# Fitting an antibody Fv to a charged, loop-rich site

How do you grip a surface made mostly of loops, where acidic side chains sit among arginines, prolines, tyrosines and exposed backbone? Every polar group you cover gives up water and needs something in return. That is the problem this site on a condensation domain-containing protein from Actinomycetes poses for an antibody Fv. The structures and binding changes described here are computational predictions, not observations.

Target: MRVWSIDQAPRSTLYGAPVEATILLEDTDDLDRADLPLVAEVLGRIDHYLETALHFVREAVAADPALFGLTEAKSQPYLRLPAADFPLDSPQLNFYLDEWHLHFAEGRLPICDPYGLAVVFDGQQPLRVEDLSDATPIDPDTTEIPGRQNS

Starting Fv: VH: QVQLQQSGPRLVRPSQTLSLTCAISGDSGGSRGDALSWIRQSPSRGLEWLGRTYLTPGWEDDYAVSVKSRITVNPDTSRNQFTLQLNSVTPEDTALYYCARNDREAGQSPRVLHYWGQGTLVTVSS VL: QSALTQPASVSGSPGQSITISCTGTSSDVGYINFVSWYQQHPDKAPKVLLYEVSKRPSGVSSRFSGSKSGNTASLTISGLQAEDQADYHCSSKASNYTLVFGGGTKLTVL

Co-folded model of the target and the binder:
Amino acid sequence: MRVWSIDQAPRSTLYGAPVEATILLEDTDDLDRADLPLVAEVLGRIDHYLETALHFVREAVAADPALFGLTEAKSQPYLRLPAADFPLDSPQLNFYLDEWHLHFAEGRLPICDPYGLAVVFDGQQPLRVEDLSDATPIDPDTTEIPGRQNS
Amino acid sequence: QVQLQQSGPRLVRPSQTLSLTCAISGDSGGSRGDALSWIRQSPSRGLEWLGRTYLTPGWEDDYAVSVKSRITVNPDTSRNQFTLQLNSVTPEDTALYYCARNDREAGQSPRVLHYWGQGTLVTVSS
Amino acid sequence: QSALTQPASVSGSPGQSITISCTGTSSDVGYINFVSWYQQHPDKAPKVLLYEVSKRPSGVSSRFSGSKSGNTASLTISGLQAEDQADYHCSSKASNYTLVFGGGTKLTVL
């Protein structure tokens, strides 16, 4: 896994804080294989994508509260919340070759314990909410491509 | 530069309420993502996180199980302060108490204790 | 909550590198990047050295580095200096929005 941190973290007006972004390439050290125009688009419109992700999660809660660890009754307060009031925090952007993730590392939904949750995007479209509680760590053995500092 | 300054009594009698205040300077409080925490330290227990109030987007309280029935952390955004109240204290509550806060402007999560007060040694005895 | 386990003490000589471990479970160390490290000199408040396993706040020397493997996070201090003699505490997420500290490690610089 080759990892690049983006130096100019965009500032979200929705969160009042910088949003860190990372490009992660599994099988190459060639940054030209990343979709850099998409990265620039997302960074240039950070609040738009944050609101899109938050709206997507709210709709997902409505469709399947049990996935989020909620009963139908306990889901009701979330269904009326605007993006600015939705209890997902500490957003981070992770860009892969074929998709990117908007990861909320903190949140009040039960699914967020312990890893937060991620909204998976293809281009500009959110596809799904990723349940990170079942995530398997990336294997850190010698089969990984070394990081930037020792590649 | 953000600074946290603690105040409050240093001696409390058993069964009374321990009350401490933490004043914030160098930054206005009350922004989404602010986490305002209390920690204590004793030789027998080391550092012990007691609880916080966290703005997301309303103030939400999270308390350690060991003190949950007795603790309250209150923000006071008009005075740029927050308080600890610990009810029904015993000598086991004798400790050095700290307030702490994350650095939201750096994008730090609410779990990071970046700014710390100077500490207040509170003794609980008759 | 499970306590985070740290060695009670470590020692090293000036110029050496030393590592302090912080061992928890998969739910508090292994799968999440919420481990932080705090340095505490005698009679002083703790100071954050690292957060999210390996991130350094502005003003913290690059001699301090962090890593994680399995259920163990590690703080490495390279080029050990006399001023590094202090207590070192790790912290991580505990159940549902709470936080736990390790027992602390006293570093002695010989």

Numbering is sequential along each chain. Binder residues are marked VH or VL, and all others belong to the target.

## 1. VH Pro110Ala/VL Tyr31Phe

VH Pro110Ala/VL Tyr31Phe appears to leave predicted binding about the same. The alanine gives up most of the proline's contact with Glu106, while the phenylalanine stays against Tyr115 and Pro137 but loses Thr136. Those losses seem affordable, though the starting Fv remains the best design so far.

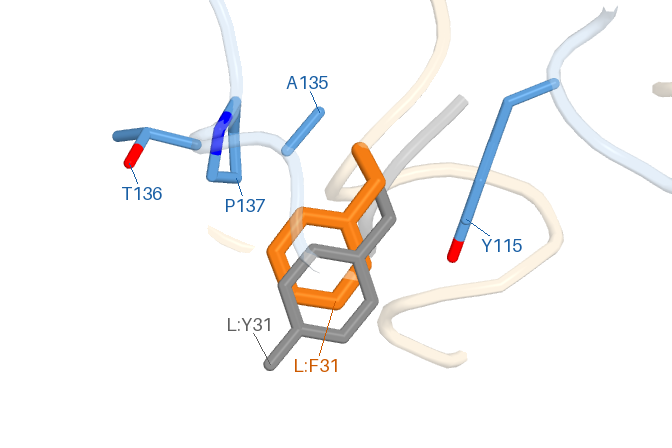
VL Tyr31Phe near Tyr115, Thr136 and Pro137, with the old side chain gray, the new one orange and target residues blue. The close-ups each come from a single predicted structure, whose polar contacts are dashed; the text follows the consensus of the predictions, so the two can differ.

## 2. VL Ile32Leu

The short version for VL Ile32Leu: likely worse binding in the model. The CDR-L1 isoleucine rests on Pro114 and Tyr115, whereas leucine only grazes His103 and Tyr115, and neighboring VL Tyr31 loses Pro137. The two side chains are isomers, so shape is the probable issue.

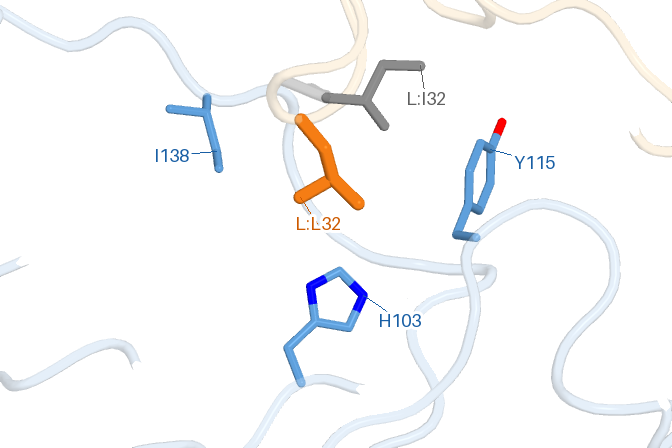
VL Ile32Leu near target His103, Tyr115 and Ile138, with the old binder overlaid on the new pose.

## 3. VL Glu52Arg

Once VL Glu52Arg is made, the predicted interaction is roughly preserved. The glutamate hardly reaches Gln92, but arginine hydrogen-bonds to it and forms a salt bridge with Glu20. However, the pose shifts, and VL Lys93 trades its Asp113 salt bridge for a hydrogen bond to the Ala105 backbone. Gains and losses may cancel, and the substitution is not kept.

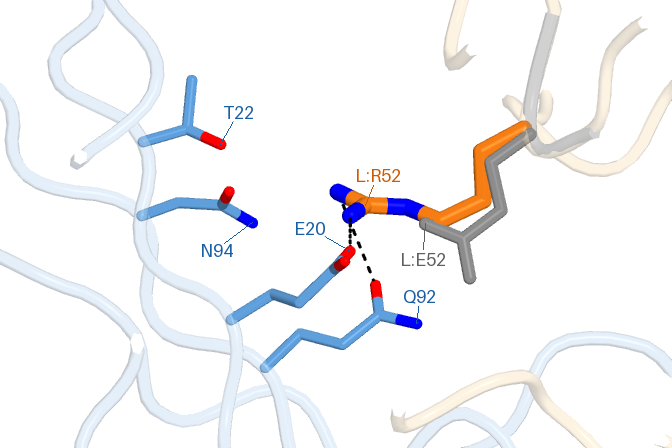
VL Glu52Arg near target Glu20 and Gln92, with the old binder overlaid on the new pose.

## 4. VL Ile32Val/VL Tyr97Leu

VL Ile32Val/VL Tyr97Leu appears to have little effect on modelled binding and is set aside. Valine keeps Tyr115 but loses Pro114. Leucine still lies against Arg108, without the tyrosine's packing and hydrogen bond at Gly107. Valine shares isoleucine's beta branching, which may be what leucine lacks in trial 2.

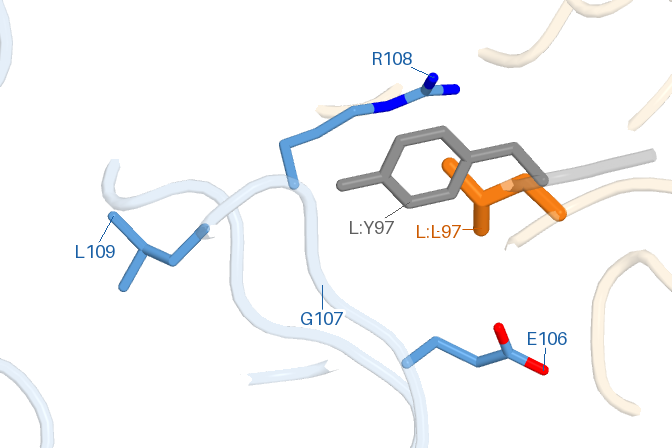
VL Tyr97Leu near target Gly107 and Arg108.

## 5. VH Arg32Gln

For VH Arg32Gln, expect far worse binding. This CDR-H1 arginine lies against Tyr15, pairs with Asp89 and hydrogen-bonds to the backbone of Ala84, Phe86 and Leu88. Shorter, neutral glutamine probably cannot reproduce that network, although the variant's pose is too uncertain to say what it touches.

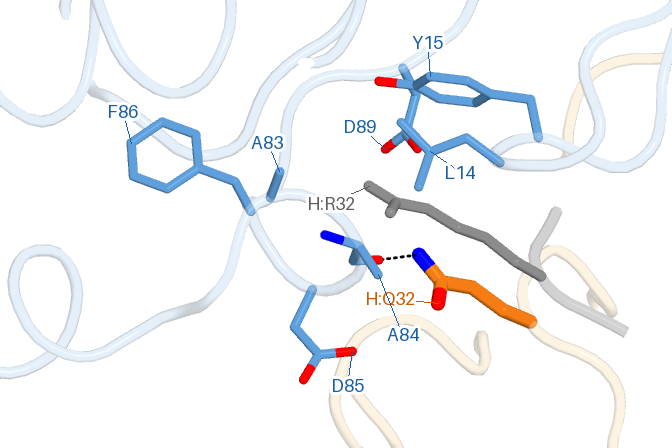
VH Arg32Gln near target Tyr15, Ala84, Phe86 and Asp89.

## 6. VH Arg32Ile/VH Ser109Leu

With VH Arg32Ile/VH Ser109Leu in place, the predicted interaction is undermined. The Fv sits differently, and isoleucine makes no lasting contact. Leucine merely brushes Ser90, as the serine does. Losing the arginine's network is the plausible cause, but the pair does not isolate it.

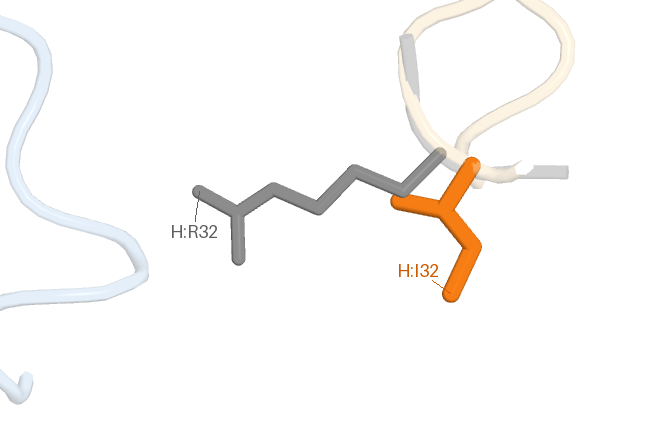
VH Arg32Ile, with the old binder overlaid on the new pose and no target residue close enough to draw.

## 7. VH Arg32Phe/VH Tyr54Asn

VH Arg32Phe/VH Tyr54Asn appears to impair predicted binding. Phenylalanine contacts Tyr15, Ala84, Asp85 and Asp89 but cannot donate the arginine's hydrogen bonds, and asparagine drops the tyrosine's bond to Asp89. The shifted pose brings VH Trp59 onto Pro87 and Arg108 and pairs VH Arg104 with Asp89, apparently without repaying the losses.

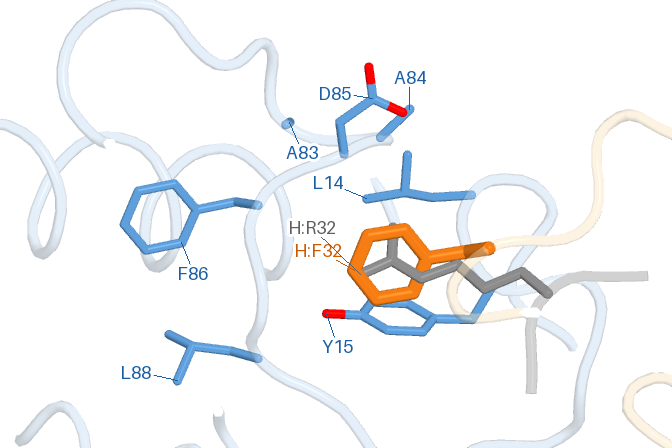
VH Arg32Phe near target Tyr15, Ala84 and Asp85.

## 8. VH Thr56Phe

The short version for VH Thr56Phe: better predicted binding, making this the best design so far. The CDR-H2 threonine hydrogen-bonds to Asp89, whereas phenylalanine spreads across Pro87, Leu88, Asp89, Gly107 and Arg108. Filling the space between these target loops probably explains the gain.

Asp89 also switches its salt bridge from VH Arg32 to VH Arg104, which releases the Gly16 backbone. This suggests that VH Arg32 matters more for its bonds to the target backbone than for its ion pair.

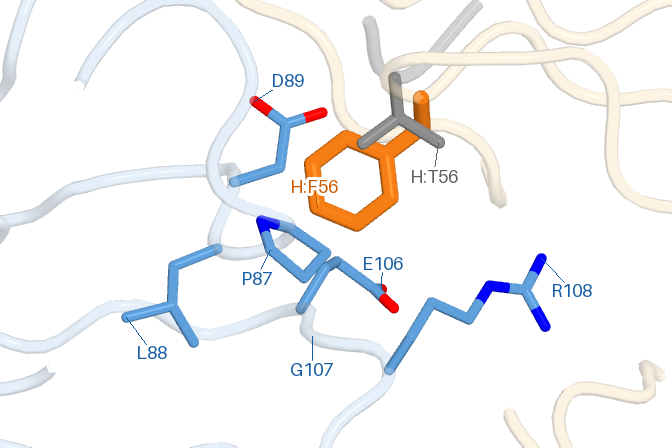
VH Thr56Phe near target Pro87, Leu88, Asp89, Gly107 and Arg108.

## 9. VH Glu105Thr/VH Gly107Met

Once VH Glu105Thr/VH Gly107Met is added, the computed interaction is severely weakened. Threonine loses the glutamate's salt bridge to Arg11, and VH Arg104 lets go of Asp89 and the Tyr15 backbone. Methionine settles against Ala9 and Pro18, where glycine only skims Ala17 and Pro18. The missing charge, the added bulk in CDR-H3, or both could be responsible.

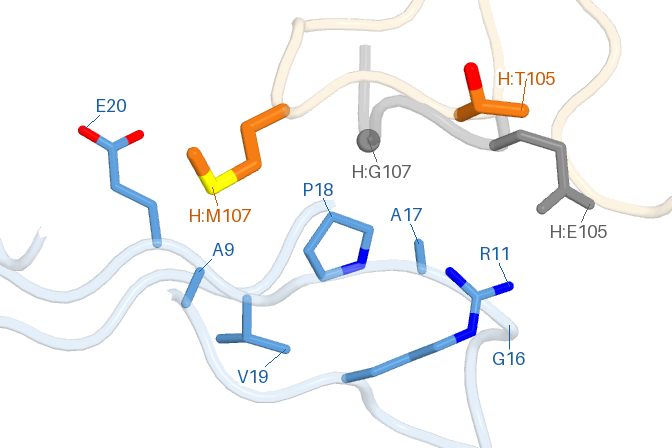
VH Glu105Thr/VH Gly107Met near target Ala9, Arg11 and Pro18.

## 10. VH Arg111Gln/VL Gly30Lys

VH Arg111Gln/VL Gly30Lys appears to improve predicted binding, and both join VH Thr56Phe in the best design so far. The glycine scarcely meets Pro137, but lysine lies on Pro114 and uses its backbone to hydrogen-bond with Tyr115. Glutamine surrenders the arginine's salt bridge to Glu106, which VL Lys93 picks up as the pose shifts. VL Phe34 also replaces VL Tyr31 against Tyr115. A better-seated CDR-L1 is plausible, but neither substitution can be credited alone.

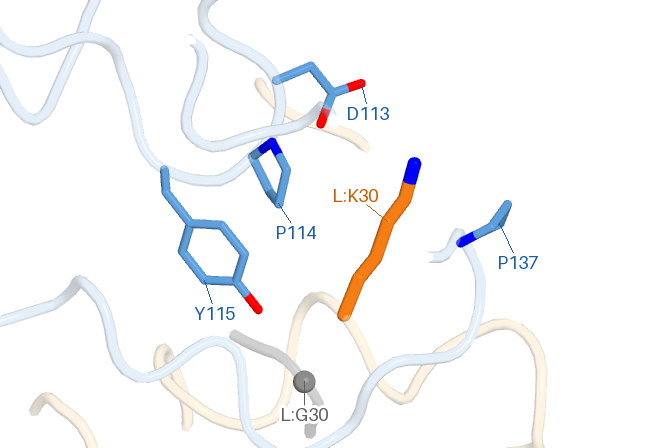
VL Gly30Lys near target Pro114, Tyr115 and Pro137.

## 11. VH Glu105Ser/VH Ala106Ser

The short version for VH Glu105Ser/VH Ala106Ser: far worse predicted binding. Neither serine holds on to the target, so the Arg11 salt bridge and the alanine's faint contact with Glu20 disappear. The pose shifts, and VH Arg104 leaves Ala17. As in trial 9, the lost ion pair is a suspect.

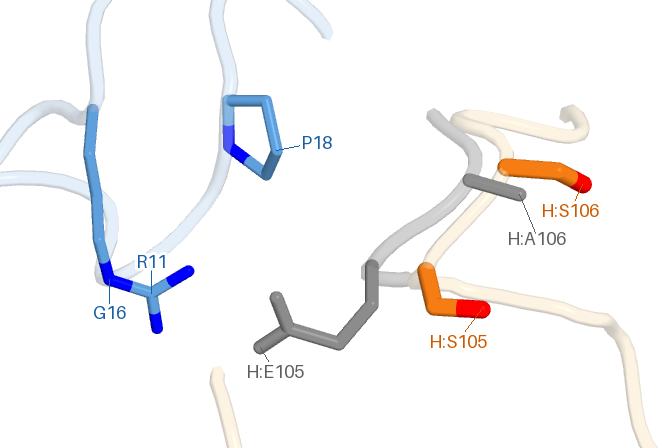
VH Glu105Ser/VH Ala106Ser near target Arg11, Gly16 and Pro18.

## 12. VH Asn102Ala/VH Gln111Tyr

After VH Asn102Ala/VH Gln111Tyr, the modelled interaction is weakened. Tyrosine makes fuller contact with Glu106 than glutamine does, while VH position 102 has no stable target contact either way. The pose shifts, but the contacts do not explain the decline.

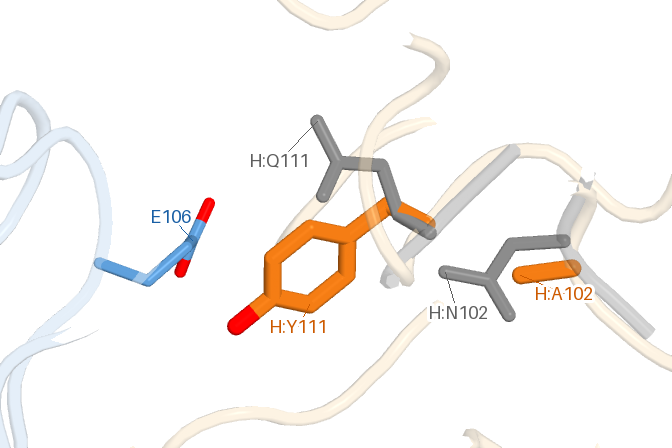
VH Asn102Ala/VH Gln111Tyr with target Glu106.

## 13. VH Glu105Ser/VL Lys30Arg

VH Glu105Ser/VL Lys30Arg appears to impair computed binding. Arginine keeps the lysine's contacts and adds packing against Tyr115 and Ser133, plus a hydrogen bond to the Ser133 backbone. Serine again forfeits the Arg11 salt bridge, and the pose shifts. The drop is smaller than in trial 11, perhaps because the arginine compensates or because VH Ala106 is retained.

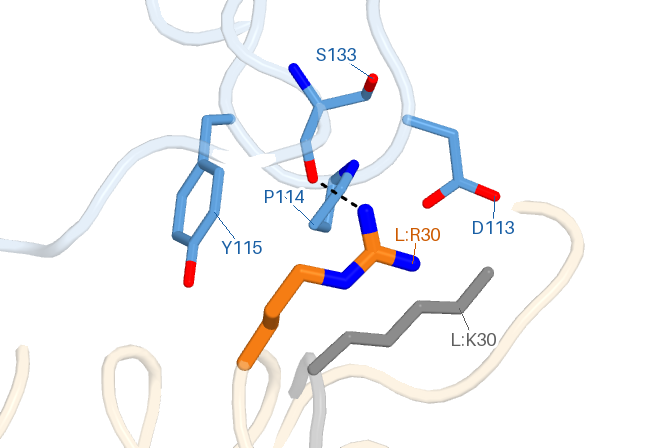
VL Lys30Arg near target Pro114, Tyr115 and Ser133.

## 14. VH Gly29Ile

For VH Gly29Ile, expect essentially no change in binding. Neither residue steadily engages the target, so the added hydrophobic surface presumably has nothing there to cover. The glycine stays.

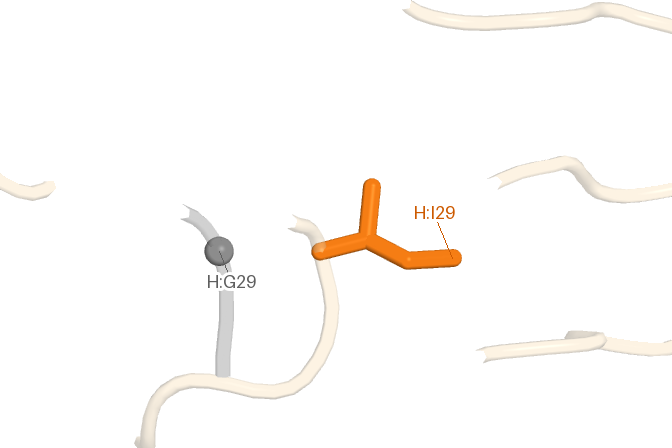
VH Gly29Ile, with no target residue close enough to draw.

## 15. VH His114Asp

Once VH His114Asp is made, the predicted interaction is undermined. Neither side chain makes a lasting target contact, yet the pose shifts and VH Arg104 loses Ala17. The new negative charge may act indirectly by altering how CDR-H3 sits.

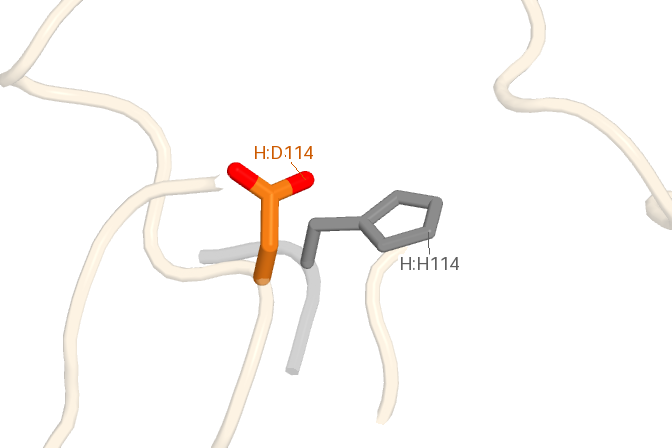
VH His114Asp, with no target residue near enough to show.

## What this target wants from a binder

The best design overall carries VH Thr56Phe/VH Arg111Gln/VL Gly30Lys. It is predicted to bind far better than the starting Fv, with moderate confidence in the modelled interface.

Final Fv: VH: QVQLQQSGPRLVRPSQTLSLTCAISGDSGGSRGDALSWIRQSPSRGLEWLGRTYLFPGWEDDYAVSVKSRITVNPDTSRNQFTLQLNSVTPEDTALYYCARNDREAGQSPQVLHYWGQGTLVTVSS VL: QSALTQPASVSGSPGQSITISCTGTSSDVKYINFVSWYQQHPDKAPKVLLYEVSKRPSGVSSRFSGSKSGNTASLTISGLQAEDQADYHCSSKASNYTLVFGGGTKLTVL

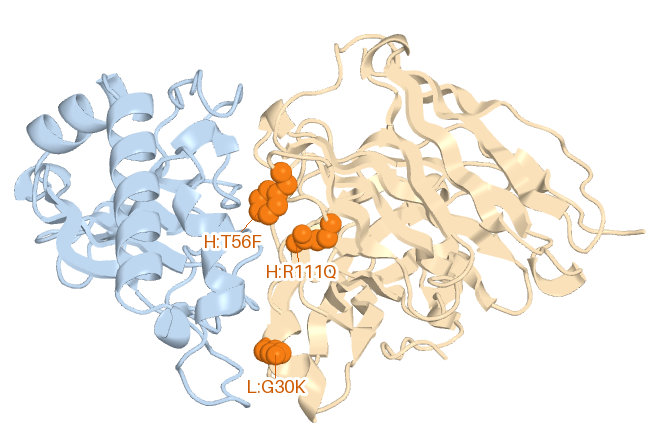
The final complex, with the target pale blue, the binder pale orange and side chains that differ from the start as orange spheres.

On VH, the predictions favor arginine at position 32 to bond with the target backbone at Ala84, Phe86 and Leu88, and phenylalanine at 56 to span Pro87 and Arg108. They also favor VH Glu105 opposite Arg11. Every variant lacking it fares worse, although each carries another substitution too.

On VL, they favor lysine at position 30 against Pro114 and Tyr115, in combination with VH Gln111, leaving VL Lys93 to pair with Glu106. A beta-branched residue seems preferable at VL position 32, at least in the starting pose.

The predictions argue against replacing VH Arg32 or VH Glu105 with neutral side chains, and against leucine at VL 32 or aspartate at VH 114. Treat CDR-H3 cautiously even where it does not touch the target, and weigh any new contact against the ones it displaces.